# Fitting a nanobody to a nuclear transport factor 2 family protein

The target is a nuclear transport factor 2 family protein from Bacteroidota, or possibly one domain of it. The site pairs a largely hydrophobic helical surface with a neighbouring stretch of loop and strand rich in lysine.

Target sequence: MKKMAVVAFMLCCLCSFAQKDVKGDLKTVSNIMSAQSLAWNNGDLRGFMSFYWNSDSLKFIGSKGITYGWQKTLDNYIKGYPDKAAMGILKFTILSSEQLSKTSIYIIGKWELDKEKPVGGHFTLLWKKIDNKWVIIADHTS

Starting nanobody: DVQLVESGGGLVQPGGSLRLSCAASESIFSDNTMAWYRQGPGEQRELVAVIFSSGSTYYADSVKGRFTISRDNAKNMVYLLMSNLRPEDTAVYYCNRIDYTPWGQGTQVTVSS

Predicted starting complex, target first:
Amino acid sequence: MKKMAVVAFMLCCLCSFAQKDVKGDLKTVSNIMSAQSLAWNNGDLRGFMSFYWNSDSLKFIGSKGITYGWQKTLDNYIKGYPDKAAMGILKFTILSSEQLSKTSIYIIGKWELDKEKPVGGHFTLLWKKIDNKWVIIADHTS
Amino acid sequence: DVQLVESGGGLVQPGGSLRLSCAASESIFSDNTMAWYRQGPGEQRELVAVIFSSGSTYYADSVKGRFTISRDNAKNMVYLLMSNLRPEDTAVYYCNRIDYTPWGQGTQVTVSS
């Protein structure tokens, strides 16, 4: 009874701890994505971009190919969405979230822009924890 | 990188007000989006309010119109003014950079008659 009770307690603690860590990081990334959509919906493209890896190595893949770097990606957003009418109202739907490691999370989702001609598509995001900060290092948006 | 220190919590009656303070290191605070979170007994930590480095603010629906987040960039401080407090606002409140994993100790807010 004592030995079985100790084993059961340790297994329960390990399960609770592991589950808590994964849900905590996935929740953090979900909160960031909510903040990103709020920034977009207030016309704040720089705020939206603040959660992307601020590096020349950032990868953004869209319909016209791959863009390397945080600044070039921001410049493309500014060019493609010059005002609030062009930006519309953004809604994210997370379709899948998976923690690949302590420092990497893979998100599959759907985006919609509510505007005069509604548009939408899908995306994948690779998140990395760099210097204790979760940032998007690769974004493939259709 | 060092610390987040929350303060200003306490016991307050329903309908009351409190102002929470958060001191953050410059590396956590400078040009970053800051947020307040809360965690009630047996609950998950939830986002309450967000303030961008630009000063733009956003709130969870449950606190909209009652809570105000603000920042003092010169002092690396974030504040949460809570008005018209309700028993369901009882929680440990944490501040953090929205994309940062280490947490401070938090500050307890208890709303009870």

At the outset, the binder's CDR2 lies against target residues A35, L38, A39 and N42. Its CDR3 touches target I32 and F51 and forms backbone hydrogen bonds with N132 and W134. Numbering is sequential along each chain, with no antibody scheme applied.

Every structure and binding outcome here is computed rather than measured. Each trial edits the best design so far, called the template.

## 1. F52L

Does F52L weaken the interaction? No, it is predicted to tighten. In CDR2, the phenylalanine rests on target A35, A39 and G47, whereas the smaller leucine only grazes G47, S50 and F51. Removing the ring may let its neighbours settle: binder L47 and V50 now reach target A35, and binder D31 gains a backbone hydrogen bond to K133, although some CDR3 packing is lost. F52L enters the template.

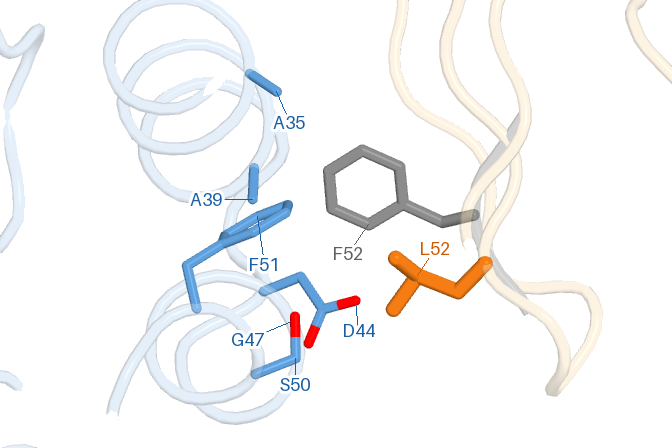
F52L, with the old side chain gray, the new one orange, and target residues including A35, A39, G47 and F51 blue. These views use one predicted model apiece and draw its polar contacts as dashes; a bond that most other predictions lack is treated as absent in the text.

## 2. S56Y

Where does S56Y stand relative to the template? Far behind in predicted binding. The CDR2 serine just brushes target D44, and with tyrosine there the binder has no reliable placement. The ring may lack room among its present neighbours. The edit is dropped.

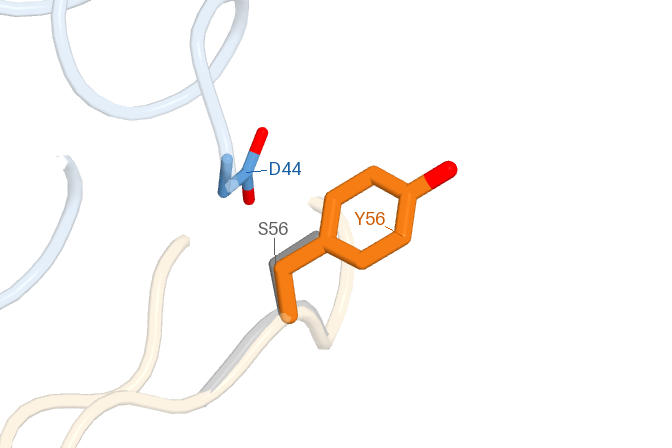
S56Y laid onto the template's pose, beside target D44.

## 3. S56Y/R97A

Is there any binding benefit from S56Y/R97A? None, the pair is a large predicted liability. Besides enlarging the serine near target D44, it removes the CDR3 arginine that hydrogen-bonds to the backbone of target N132. The pose is again uncertain, so R97A fails to rescue the tyrosine, and its own effect is unknown.

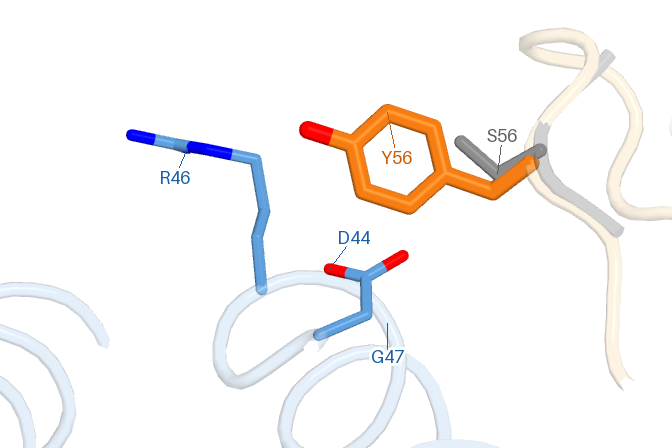
S56Y overlaid on the template's pose, with target D44, R46 and G47.

## 4. V50Y/I98V

Does V50Y/I98V weaken the interaction? Yes, the prediction is much weaker. In the template, V50 of CDR2 and I98 of CDR3 both touch target A35, and I98 also meets target I32. Tyrosine might crowd this patch while valine underfills it, but without a dependable pose neither explanation is secure. The template stays.

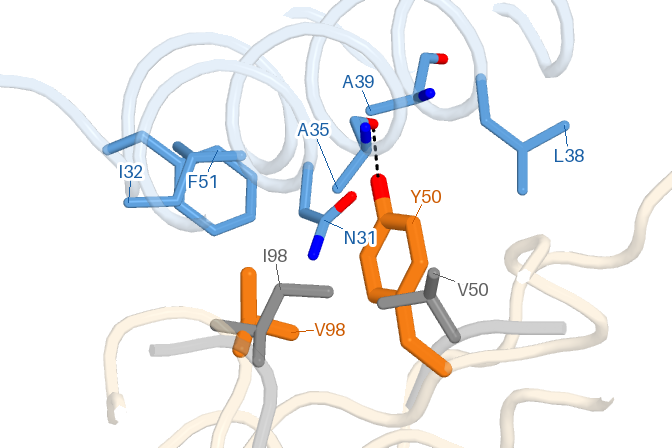
V50Y and I98V near target N31, I32, A35, L38 and F51.

## 5. D31K/L52F/Y58F

How does D31K/L52F/Y58F compare with the template? It falls behind in predicted binding, with an unsettled pose. Y58F removes the hydroxyl from a CDR2 tyrosine that hydrogen-bonds to target D44, L52F undoes the earlier gain, and D31K puts a positive CDR1 charge near target K133. Any of them could contribute, and none is kept.

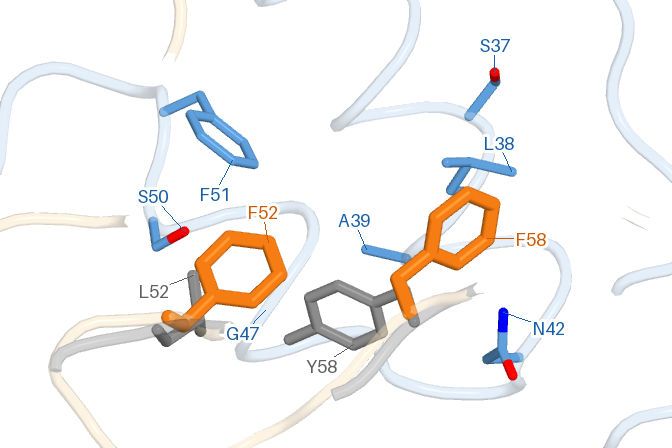
L52F and Y58F laid onto the template's pose, near target L38, A39, N42 and F51.

## 6. Y58H

Does Y58H bring any binding benefit? No, it is a predicted liability and is set aside. Like tyrosine, histidine lies against target L38, A39, N42 and D44 and hydrogen-bonds to D44. Elsewhere CDR3 gains some packing, while binder D31 loses its bond to target K133 and V50 leaves target A35. This mixed exchange does not clearly explain the decline.

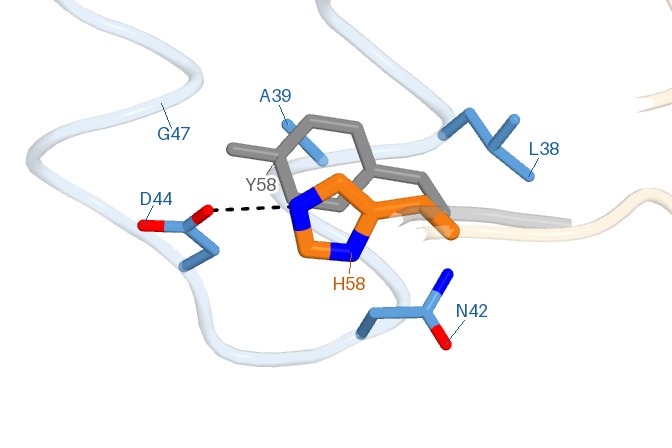
Y58H among target L38, A39, N42 and D44.

## 7. I28T/S56Y/Y58H

Does I28T/S56Y/Y58H loosen the interaction? No, it is predicted to tighten greatly, and all three edits enter the template.

The binder shifts its pose. Y56 now leans on target N42, while H58 retains only L38 from the former tyrosine's broad footprint. Binder L52 settles onto target L38 and A39, and binder S54 hydrogen-bonds to D44, although CDR1 gives up its hydrogen bonds to target K133.

S56Y and Y58H each hurt alone, so perhaps the smaller ring at 58 accommodates the larger residue at 56. Position 28 in CDR1 makes no lasting target contact before or after, but an indirect contribution from I28T remains possible.

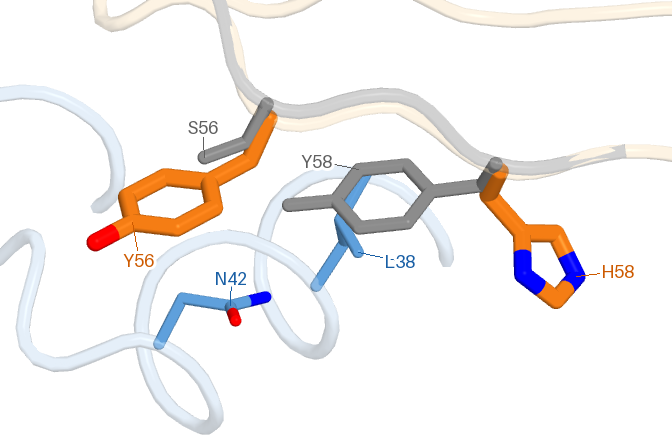
S56Y and Y58H by target L38 and N42, with the old binder laid onto the new pose.

## 8. I98Y/Y100E/T101W

Where does I98Y/Y100E/T101W land against the template? Far behind in predicted binding, with no trustworthy pose. In the template's CDR3, I98 touches target N31, I32 and F51, Y100 rests on N132, and T101 meets K129 while hydrogen-bonding to N132. Two bulky new rings and the loss of an existing one probably disrupt this close fit. None is kept.

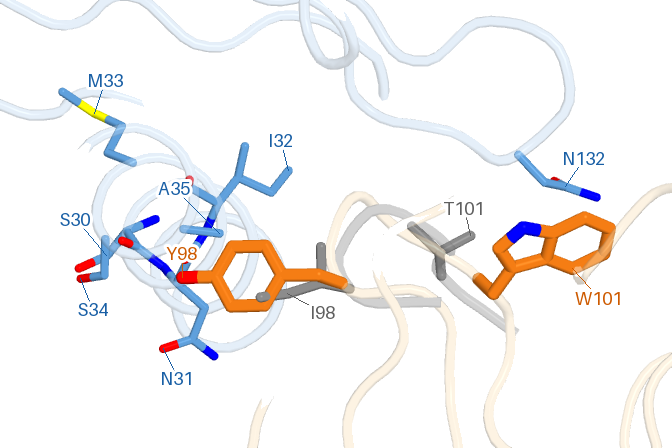
I98Y and T101W overlaid on the template's pose, near target N31, I32, A35 and N132.

## 9. N32E/R97A

Is anything gained from N32E/R97A? Yes, a predicted binding benefit. In the template, binder R97 presses a positive charge against target K133, and N32 of CDR1 has no stable partner. Now E32 forms a salt bridge with that lysine, A97 stays clear of the target, and binder Y100 also reaches K133. Trading repulsion for attraction is a plausible cause, though the two edits cannot be credited separately. Both are carried forward.

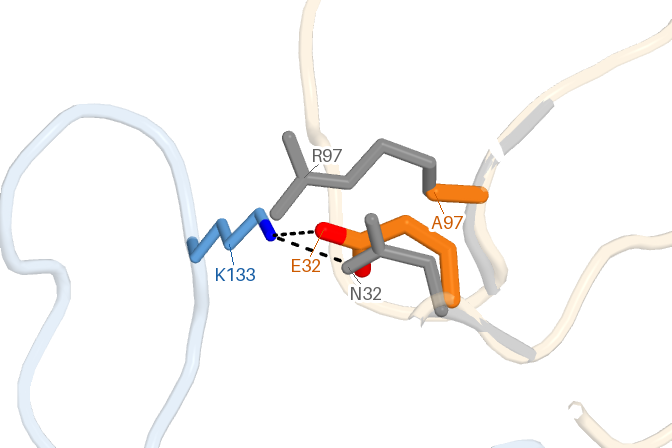
N32E and R97A around target K133.

## 10. L52I

Does L52I weaken the interaction? Yes, the predicted loss is large. Isoleucine touches target L38 and A39 just as leucine does, and binder Y100 loses its contact with target K133. That hardly accounts for such a drop. Branching nearer the backbone may suit this CDR2 position poorly, and leucine stays.

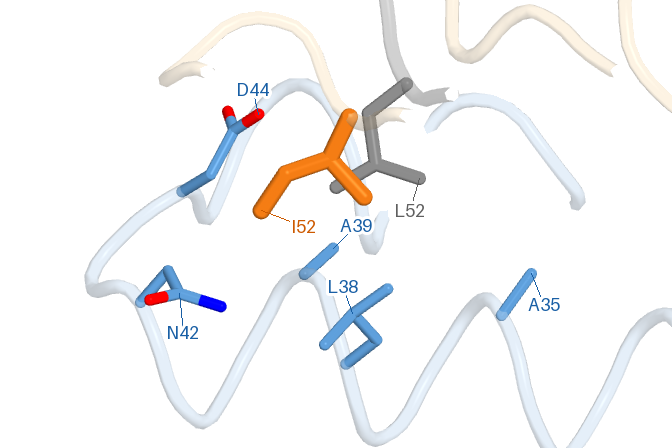
L52I facing target A35, L38 and A39.

## 11. Y56N/I98G

Where does Y56N/I98G stand? Far behind the template in predicted binding, and without a clear pose. It removes both the ring lying on target N42 and the hydrophobic side chain against target N31 and F51. Glycine may also make CDR3 more flexible. Either edit could be responsible, and both are dropped.

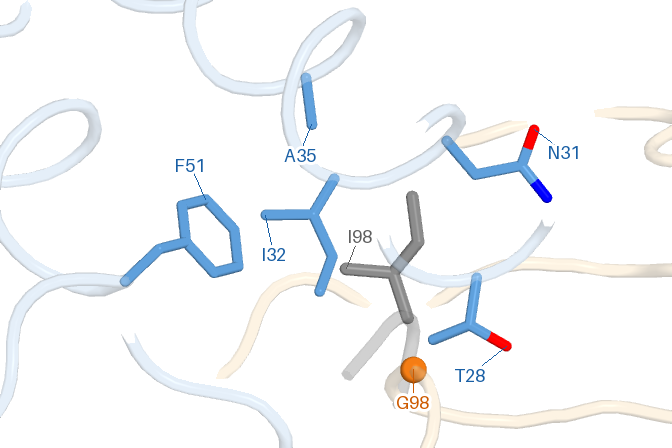
I98G laid onto the template's pose, near target N31, I32 and F51.

## 12. Y56S/D99Q/Y100W

Does binding benefit from Y56S/D99Q/Y100W? No, the set is a predicted liability. Binder Q99 still hydrogen-bonds to the backbone of target W134 but loses the aspartate's packing against I32 and F51. W100 merely skims target T28, whereas tyrosine lies on N132 and K133. S56 gives up target N42, and in the shifted pose binder L52 leaves L38 and A39. With both loops disturbed, no single edit takes the blame. The template holds.

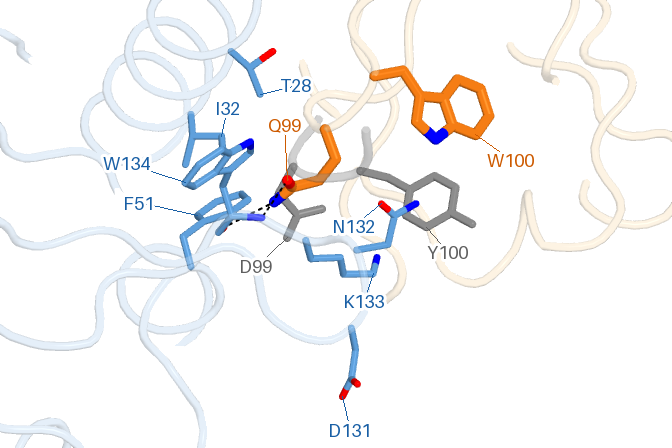
D99Q and Y100W with target T28, I32, F51, N132, K133 and W134.

## 13. T33V/Y56S/T101G

Is the interaction weaker with T33V/Y56S/T101G? Yes, it is predicted to be far weaker. V33 in CDR1 preserves threonine's contact with target F51, but G101 loses both the packing on target K129 and the hydrogen bonds to N132. The pose shifts, and binder L52 again leaves target L38 and A39. Both trials containing Y56S show this, suggesting that the tyrosine helps hold CDR2 in place. The edits are dropped.

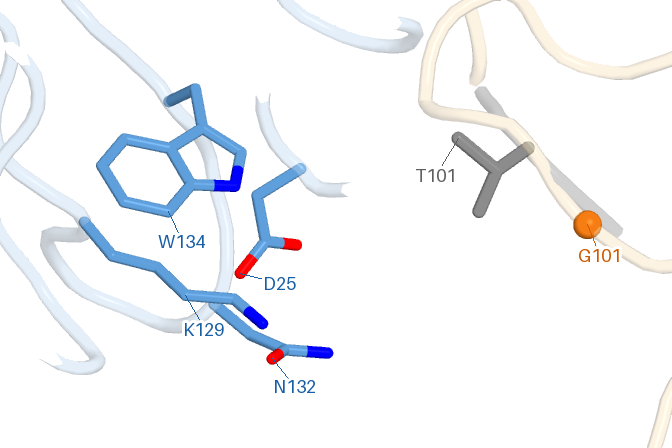
T101G near target K129, N132 and W134.

## 14. V50L/L52V/S54R

How does V50L/L52V/S54R fare against the template? Its predicted binding is far behind, so it is set aside. Binder R54 replaces serine's hydrogen bond to target D44 with a salt bridge, and L50, like valine, makes only glancing contact. The shorter V52, however, loses target L38 and A39, and binder T33 leaves F51. Lost packing may outweigh the new charge pair, and the result fits the idea that early branching is unwelcome at 52.

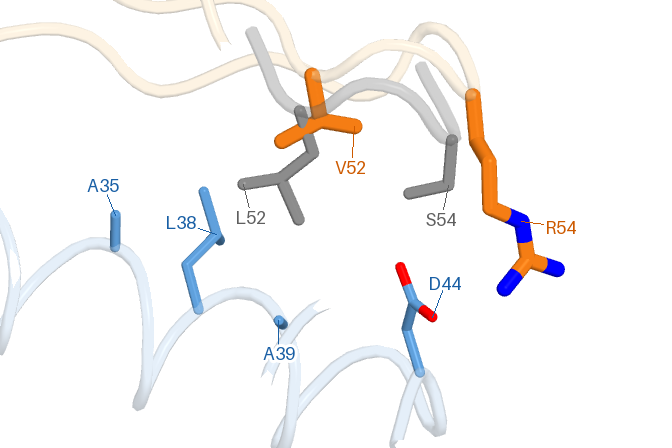
L52V and S54R with target A35, L38, A39 and D44.

## 15. V50F

Is there any binding benefit from V50F? Essentially no benefit and no harm are predicted. Valine only brushes target L38, while phenylalanine covers S34, A35 and L38. Binder L52 and Y56 gain packing too, but H58 loses target L38. More contact need not mean a better design, and the template keeps valine.

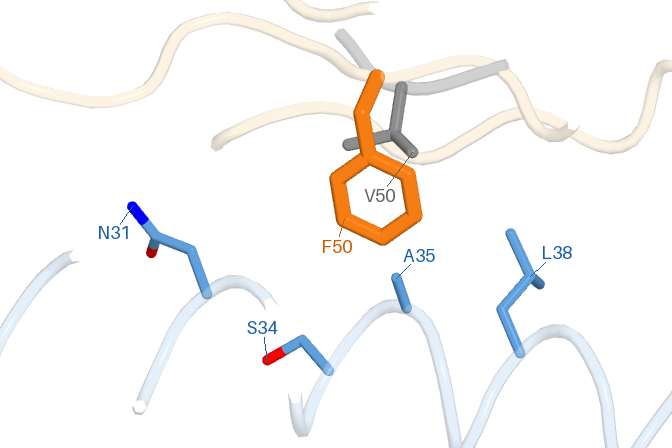
V50F against target N31, S34, A35 and L38.

## What this target wants

The best design is the template from trial 9. It carries I28T/N32E/F52L/S56Y/Y58H/R97A, has a confidently modelled interface, and is predicted to bind far better than the start.

Final sequence: DVQLVESGGGLVQPGGSLRLSCAASESTFSDETMAWYRQGPGEQRELVAVILSSGYTHYADSVKGRFTISRDNAKNMVYLLMSNLRPEDTAVYYCNAIDYTPWGQGTQVTVSS

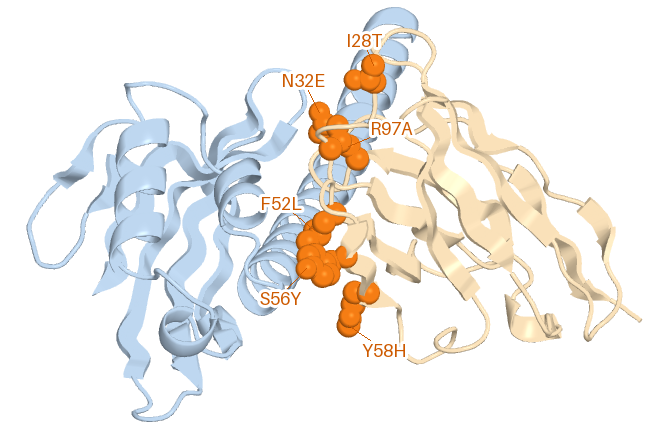
The final complex, with the target pale blue, the binder pale orange, and side chains that differ from the start as orange spheres.

In CDR2, the predictions favor leucine at 52 against target L38 and A39, with serine at 54 hydrogen-bonding to D44. They favor tyrosine at 56 and histidine at 58 as a set, introduced alongside T28, rather than singly. Position 50 accepts valine or phenylalanine.

Near target K133, they favor an acidic residue at binder position 32 together with a small neutral one at 97. The rest of CDR3 fares best unchanged: hydrophobic I98 against target F51, aromatic Y100 on N132 and K133, and D99 and T101 pairing their backbones with W134 and N132.

The predictions argue against isoleucine at 52, and probably valine there or positive charge beside target K133. Glycine or large rings at 98 and 101 also look risky, although that evidence comes only from combined edits.